Nanobody variants against a bacterial acyl-CoA thioester hydrolase

The target was an acyl-CoA thioester hydrolase from Gammaproteobacteria, or possibly one domain of it. The modelled site combined a helix, the loop following it and nearby strands. All structures and binding effects described here were computed, and none was measured.

Target sequence: MGHINNTVLPMWFESARSGIFQIFNPGLDLAKWNLILRKIDVDFLAQTYYEYPAQVRTRIGHIGQSSFVVEHELWQRDQKTATGSAVMIFFDYNTQQKLEIPADIRAELQKLS

Starting nanobody (VHH) sequence: EVQLVESGGGLVQPGGSLTLSCAASGFTISGLILAWYRQAPGKKRELVAYIVNEPLLDYMKSVKGRFTISRDNAKNSVYLQMNSLRAEDTAVYYCAALQQRTGRLYWGQGTLVTVSS

Co-folded model of the target and the binder:
């Protein structure tokens, strides 16, 4: 009866990515923003209902030279109700060029795999 | 024309309150990361508060518990409620909006807050 609107889930996934921003930008200073969002997708697998607790599970998938994939699962009552992903690029907005992900940041991303 | 315009600054006594408003025109704030910064004379600009998407937000340590950032996408505006104001809160306050898909960062021109007896 009271299921979640399809436009809400991309916003929940976006909120769940915020910890990853801090790996690249520890203070979340917008003047030092260094990530570009290239692509998102969401698959709706079952209805999600507002009256039950829901959990977003987030991990890092493929890690490329300048890019990485953030993967999401939405779970409710031990059922996966949606999946999502985001392709993100490490990027220098002053030069408008991709940056190679440094080894220390890559190691932090790998801990979240 | 793309603009962020702050308002609501002024002179207030210590312990007082102010609400700062920032209205966007020429673009929508929906989906953007919004922030308030401040700059006191002779000092560098510092981040006061940010709001990513609800409910994710945070504050600098010295204002946590006293200031509240909020957004109203229908009015295309972001707000800073400032309570229990102190002399050290005296600064020009700037609104900022980040379009994370492009990295475009918009700045307002600022509004002066003076906290003095």
């Amino acid at each position: 009866m009271g299921h979640i609107n399809n436009t809400v889930l991309p916003m929940w996934f976006e909120s769940a990515r915020s910890g990853i921003f801090q790996i690249f930008n520890p203070g979340l200073d917008l003047a030092k923003w260094n990530l570009i969002l290239r692509k998102i997708d969401v698959d709706f697998l079952a209805q999600t209902y507002y009256e039950y607790p829901a959990q977003v599970r987030t991990r890092i998938g493929h890690i490329g030279q300048s890019s990485f994939v953030v993967e999401h699962e939405l779970w409710q009552r031990d059922q996966k109700t949606a999946t999502g992903s985001a392709v993100m690029i490490f990027f220098d907005y002053n030069t408008q060029q991709k940056l190679e992900i440094p080894a220390d940041i890559r190691a932090e991303l790998q801990k979240l795999s | 024309e793309v603009q962020l315009v702050e308002s609501g600054g002024g002179l207030v006594q210590p312990g007082g309150s102010l609400t700062l408003s920032c209205a966007a025109s020429g673009f929508t704030i929906s989906g953007l990361i919004l922030a308030w910064y401040r700059q006191a004379p002779g000092k560098k600009r510092e981040l006061v508060a940010y709001i990513v998407n609800e409910p994710l937000l945070d504050y600098m340590k010295s204002v946590k518990g006293r200031f509240t950032i909020s957004r109203d996408n229908a009015k295309n505006s972001v707000y800073l409620q400032m309570n229990s104001l102190r002399a050290e809160d005296t600064a020009v306050y700037y609104c900022a909006a980040l379009q994370q898909r492009t990295g475009r960062l918009y700045w307002g021109q600022g509004t002066l807050v003076t906290v003095s007896s």

Numbering ran sequentially along each chain and followed no antibody scheme. Each mutant was made from the best design so far and compared with it.

The first mutant changed leucine 98 to valine in the binder's CDR3. The starting design had no reliable placement on the target, so the leucine's contacts were unknown. Predicted affinity decreased, and leucine was kept. The mutant could not be placed either, leaving no contacts to explain the result.

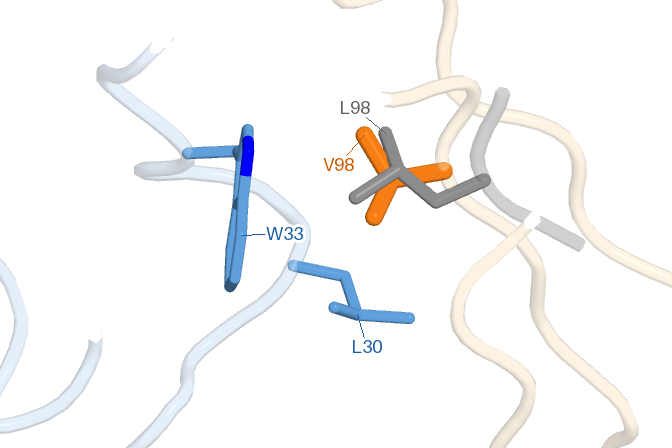
Leucine 98 to valine, with the old side chain in gray, the new one in orange and target Leu30 and Trp33 in blue. Only one of the repeated predictions is pictured each time, with dashes for its possible hydrogen bonds; only those that persist from model to model count as bonds in the text.

Arginine 101 to lysine exchanged one positive CDR3 residue for another, again with no known partners. This mutant was inferior by the score and was set aside. Its position on the target remained uncertain, as did the reason for the loss.

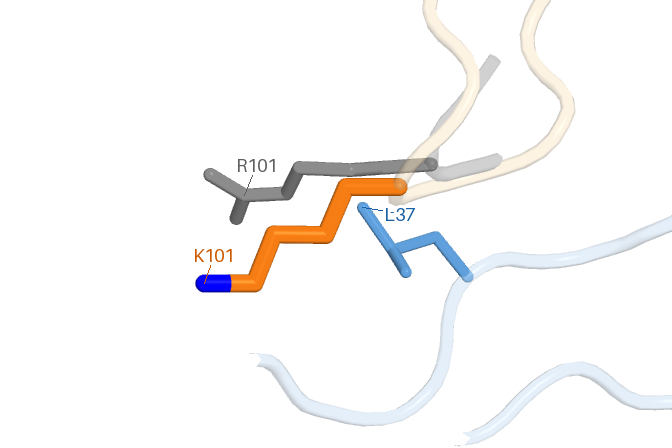
Arginine 101 to lysine, with target Leu37.

In CDR2, proline 55 to leucine replaced another residue whose contacts could not be assigned. Predicted affinity increased greatly, and the substitution was carried forward. The nanobody now took a definite position, with its Leu55 against Met11 and Trp12 of the target helix. Leucine probably supplied a nonpolar anchor, and removing proline may also have freed the loop's backbone.

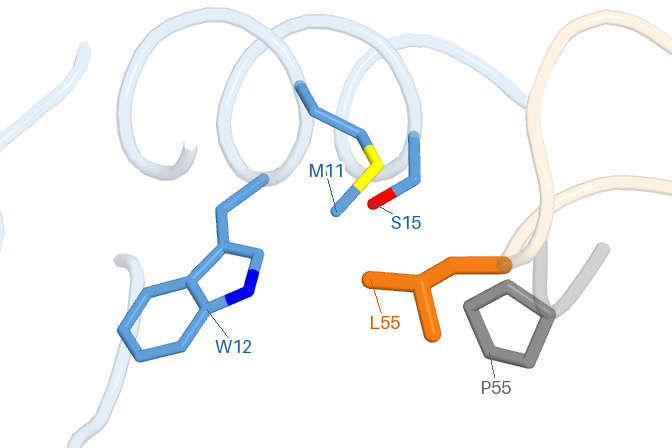
Proline 55 to leucine, with target Met11, Trp12 and Ser15.

Glutamine 100 to phenylalanine altered a CDR3 residue whose backbone was hydrogen bonded to that of target Leu37. It was predicted to be severely damaging, so glutamine stayed. The modelled complex became unreliable. Although a backbone bond does not use the side chain, a bulky ring may have kept the loop from approaching the target strand.

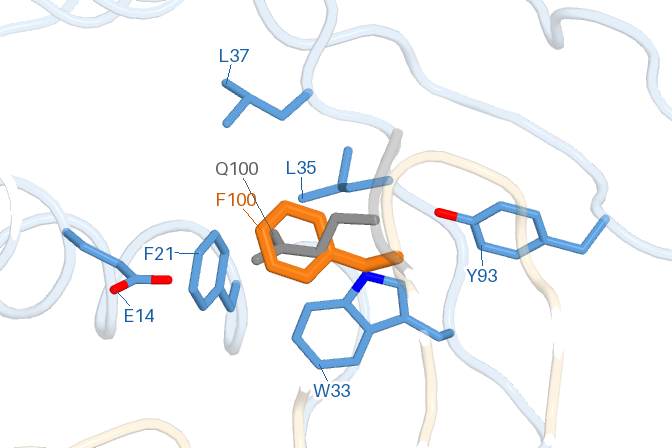
Glutamine 100 to phenylalanine, with target Glu14, Phe21, Trp33, Leu35, Leu37 and Tyr93.

Valine 52 to phenylalanine enlarged a CDR2 residue that lay against target Glu14. The mutant was predicted to bind more tightly and became the best design so far. The ring kept that contact and reached target Phe21 and Trp33, while binder Asn53 gained a hydrogen bond to target Ser15. Phenylalanine probably filled space beside aromatic residues that valine was too short to reach.

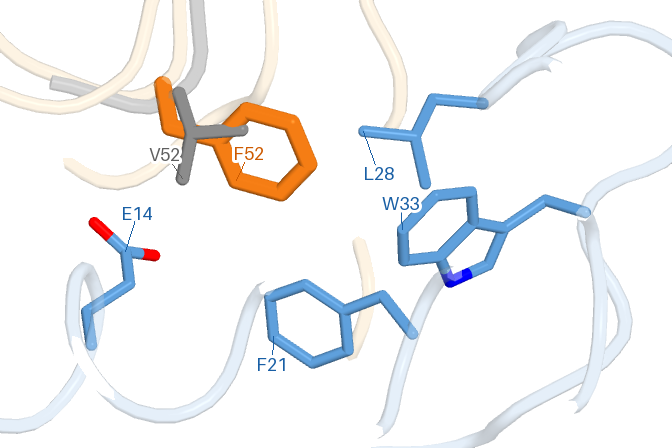
Valine 52 to phenylalanine, with target Glu14, Phe21, Leu28 and Trp33.

Leucine 55 to threonine put a smaller, more polar residue where the binder rested on target Met11. Predicted affinity decreased sharply, and leucine was retained. Threonine made no lasting contact. Binder Phe52 lost target Trp33, and binder Asn53 lost its contacts with target Met11 and Glu14, although binder Gln100 gained packing and a backbone hydrogen bond with target Trp33. The leucine therefore seemed to steady its CDR2 neighbours too.

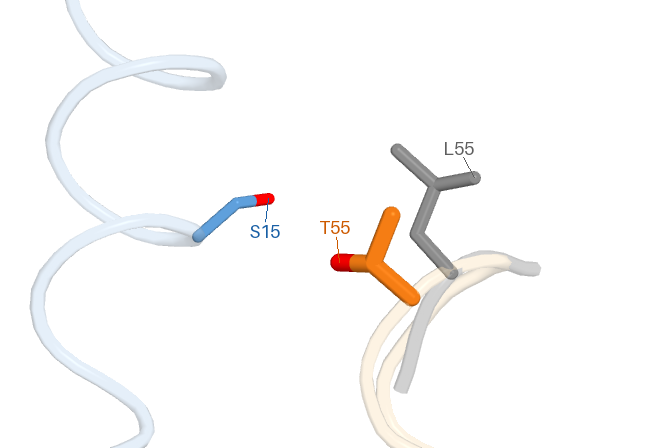
Leucine 55 to threonine, with target Ser15 and the earlier binder overlaid on the mutant's pose.

In CDR1, isoleucine 33 to valine shortened a side chain that touched target Leu30 and Trp33. The substitution was predicted to be tolerated, with no clear benefit, and was not adopted. Valine reached only Leu30, while binder framework residue Tyr37 gained a hydrogen bond to the backbone of target Ala31. The gain and loss may have roughly cancelled.

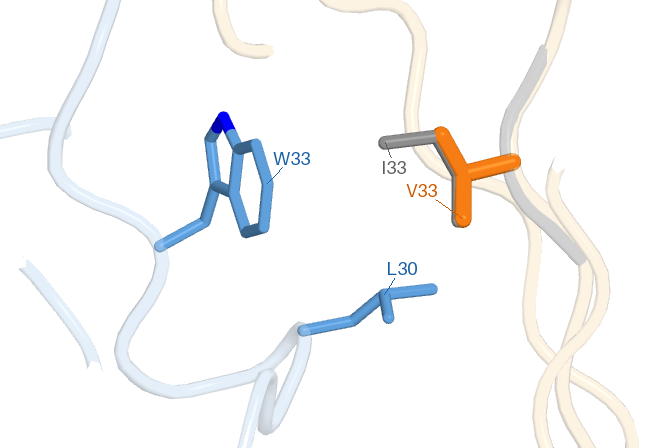
Isoleucine 33 to valine, with target Leu30 and Trp33.

Glycine 103 to asparagine added a side chain where CDR3 only grazed target Ile36 and Tyr93. This was expected to reduce affinity greatly, and glycine was kept. No dependable binding arrangement emerged. The loop may have lacked room for a side chain, or needed a backbone shape that glycine adopts most easily.

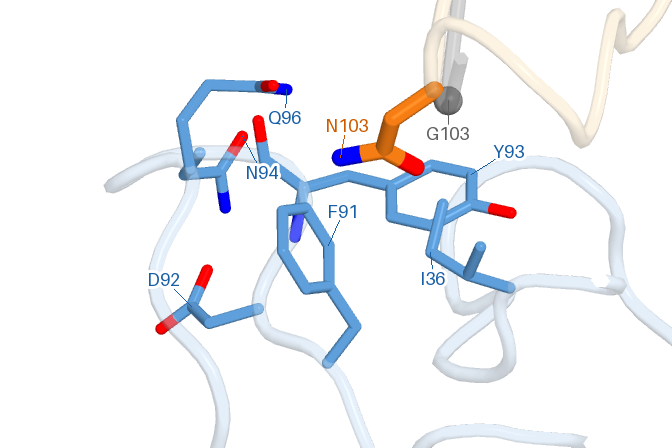
Glycine 103 to asparagine, overlaid on the earlier design's pose, with target Ile36, Phe91, Asp92, Tyr93, Asn94 and Gln96.

Glycine 103 to leucine placed a nonpolar group at the same spot near target Ile36 and Tyr93. The mutant was far inferior by the score and was dropped. The nanobody sat differently, with its Leu103 touching target Trp12 and forming a backbone hydrogen bond to it. Since polar and nonpolar replacements both fared poorly, glycine's small size or flexibility was the likely requirement.

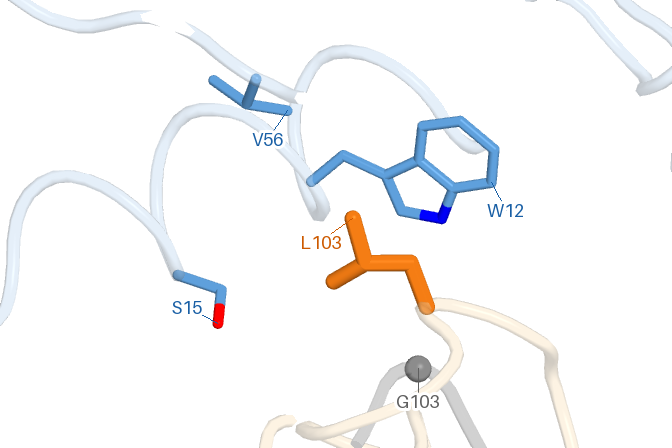
Glycine 103 to leucine, with target Trp12, Ser15 and Val56 and the earlier binder overlaid on the mutant's pose.

Glutamine 99 to aspartate introduced a negative charge at a CDR3 position in faint contact with target Tyr93. It was predicted to be advantageous and joined Leu55 and Phe52 in the best design so far. Aspartate touched Tyr93 just as lightly, but binder Gly103 gained a backbone hydrogen bond to target Gln96. The benefit was probably indirect, through the shape of the loop.

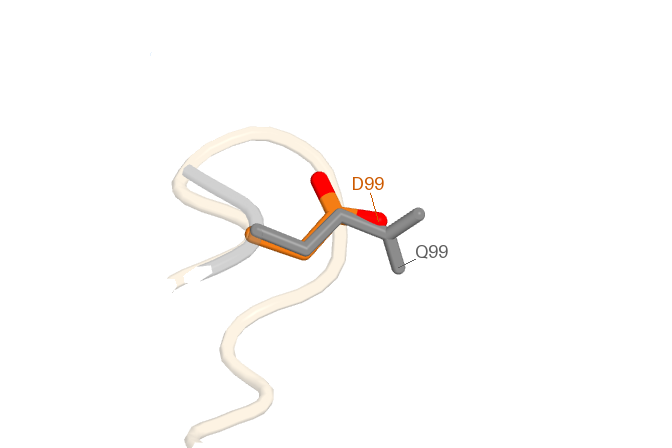
Glutamine 99 to aspartate, with no target residue near enough to be drawn.

Isoleucine 33 to valine was then made in this new background, where the isoleucine still met target Leu30 and Trp33. Predicted affinity was essentially unchanged, and isoleucine stayed. Valine again reached only Leu30, and binder Gln100 shifted its packing from target Leu37 to Trp33. The isoleucine's extra reach thus appeared dispensable.

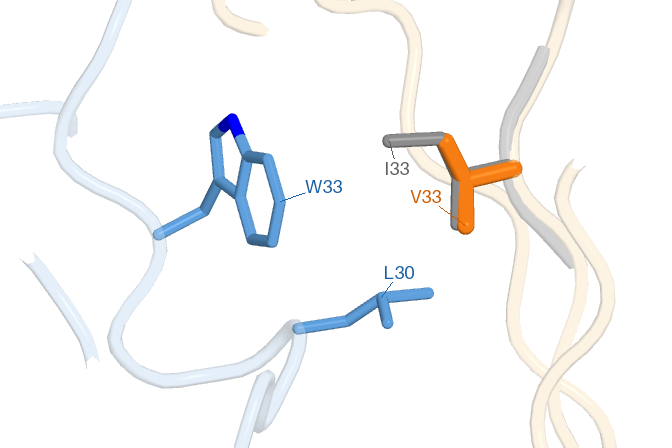
Isoleucine 33 to valine, shown beside target Leu30 and Trp33.

Leucine 55 to aspartate brought a charge to the binder's contact with target Met11. The mutant was predicted to bind much more weakly and was discarded. Aspartate merely brushed target Ser15, and binder Glu54 also lost Met11. In CDR3, Gln100 exchanged packing with target Leu37 for a hydrogen bond to target Glu14, and Gly103 lost its bond to target Gln96. Like threonine, aspartate was probably too short and polar to cover the methionine.

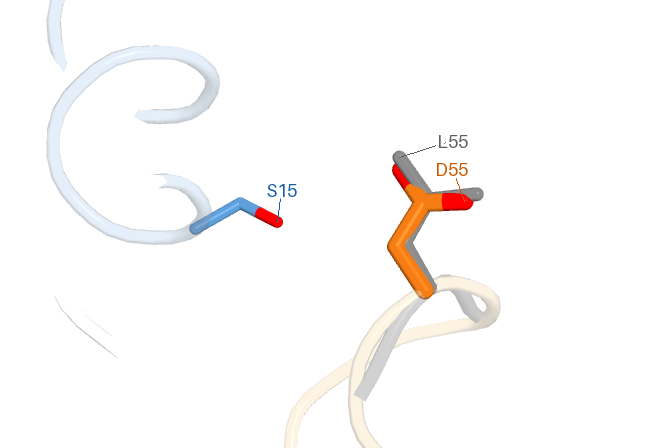
Leucine 55 to aspartate, with target Ser15 and the earlier binder overlaid on the mutant's pose.

Leucine 98 to tyrosine enlarged a CDR3 residue that now sat among target Leu30, Trp33 and Tyr93. Predicted affinity decreased steeply, so leucine remained. The mutant could not be positioned with confidence. Together with the earlier valine result, obtained in a less certain background, this suggested a nonpolar pocket suited to leucine's size and shape.

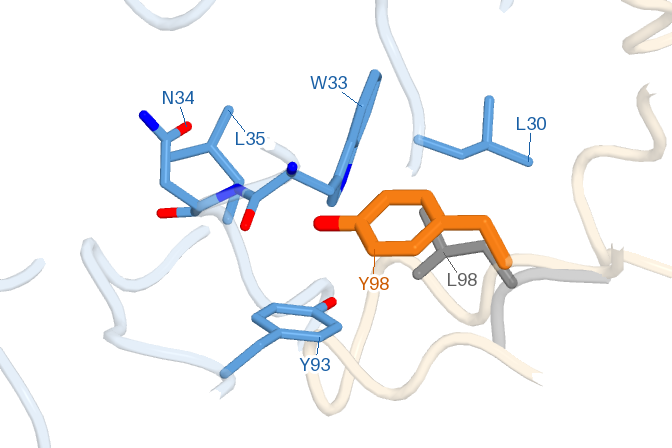
Leucine 98 to tyrosine, overlaid on the earlier design's pose, with target Leu30, Trp33, Asn34, Leu35 and Tyr93.

Isoleucine 33 to arginine put a long, positive side chain at the CDR1 contact with target Leu30 and Trp33. It was predicted to be highly damaging and was not kept. Arginine preserved both contacts, reached target Phe21 and formed a salt bridge with target Glu14. However, binder Phe52 lost Phe21, and binder Leu56 lost target Ser15. Crowding CDR2 and burying a charge among nonpolar residues may have cost more than the salt bridge returned.

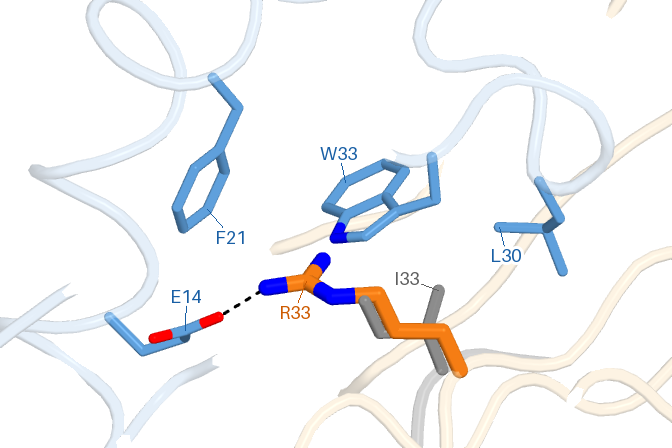
Isoleucine 33 to arginine, with target Glu14, Phe21, Leu30 and Trp33.

Leucine 55 to phenylalanine placed a ring where the binder met target Met11. The two designs were about level by the score, and leucine was retained. Phenylalanine spread over target Val8, Met11 and Trp12 and made a backbone hydrogen bond to Ser15. Binder Asn53 traded its bond to Ser15 for one to the Met11 backbone, while binder Glu54 lost Met11 and binder Gly103 lost its bond to target Gln96. Either large nonpolar residue seemed to serve, with the ring's wider contact perhaps offset by these losses.

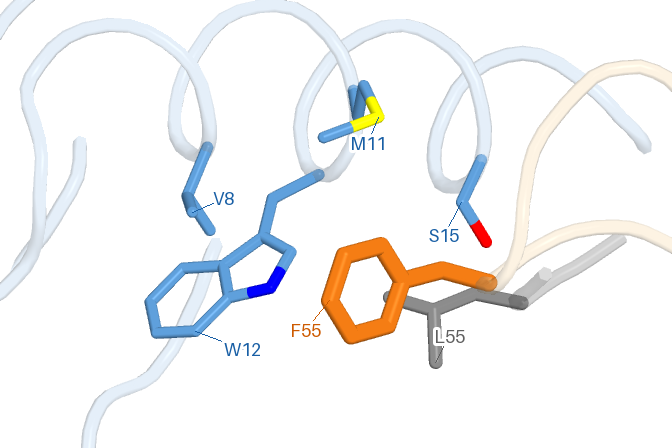
Leucine 55 to phenylalanine, with target Val8, Met11, Trp12 and Ser15.

At the base of CDR3, alanine 96 to arginine replaced a residue that scarcely reached target Leu30. The substitution was expected to reduce affinity, and alanine stayed. Arginine only skimmed target Leu30 and Ala31, and binder Leu98 and Leu105 both lost Leu30. Binder Leu56, Gln100 and Leu105 gained contacts with target Phe21, Glu14 and Tyr93, respectively, but these apparently did not repay the disturbed packing around Leu30.

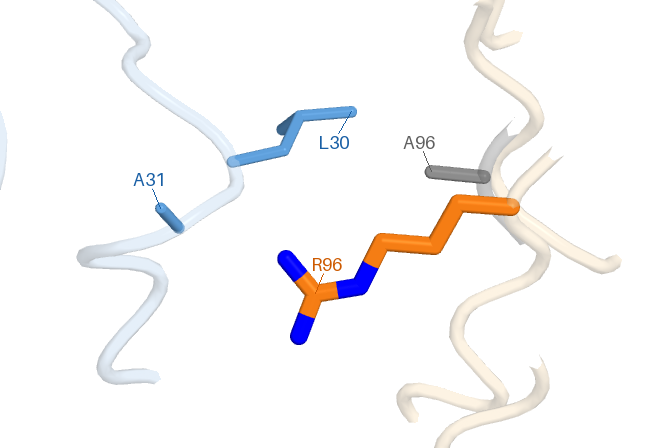
Alanine 96 to arginine, with target Leu30 and Ala31.

Asparagine 53 to aspartate changed a CDR2 residue that lay against target Met11 and hydrogen bonded to Glu14 and Ser15. The mutant was predicted to bind far more weakly, and asparagine was kept. Aspartate still touched Met11 but lost both bonds and brought its negative charge close to Glu14. Binder Gln100 gained a bond to Glu14, and binder Gly103 lost its bond to target Gln96. Charge repulsion and loss of the amide's hydrogen bond donor were the likely causes.

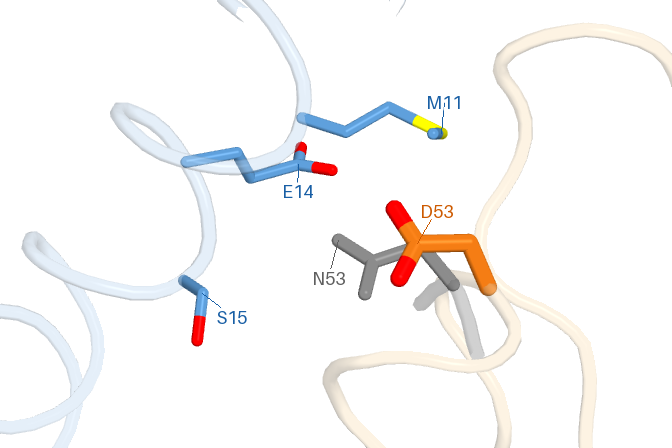
Asparagine 53 to aspartate, with target Met11, Glu14 and Ser15.

The best design overall combined proline 55 to leucine, valine 52 to phenylalanine and glutamine 99 to aspartate. It was predicted to bind far more tightly than the start, and its interface was modelled with confidence.

Final sequence: EVQLVESGGGLVQPGGSLTLSCAASGFTISGLILAWYRQAPGKKRELVAYIFNELLLDYMKSVKGRFTISRDNAKNSVYLQMNSLRAEDTAVYYCAALDQRTGRLYWGQGTLVTVSS

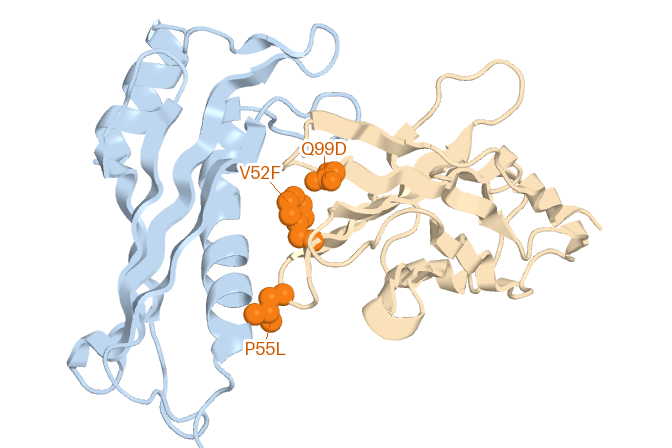
The final complex, with the target in pale blue, the binder in pale orange and the side chains that differ from the start as orange spheres.

Against the target helix, the predictions favored a CDR2 with leucine or phenylalanine at 55 over target Met11, a neutral amide at 53 bonded to target Glu14 and Ser15, and an aromatic ring at 52 reaching target Phe21, Leu28 and Trp33. Around target Leu30, they favored compact nonpolar binder residues: isoleucine or valine at 33, leucine at 98 and alanine at 96. Binder Ala35, Tyr37, Tyr50 and Leu105 also contacted this target loop but were never varied.

In CDR3, the predictions favored Gln100 and Gly103, which made backbone hydrogen bonds to target Leu37 and Gln96, with Asp99 probably supporting the loop. They disfavored small polar residues at binder position 55, a negative charge at 53, arginine at 33 or 96, the aromatic replacements tried at 98 and 100, and either side chain added at 103.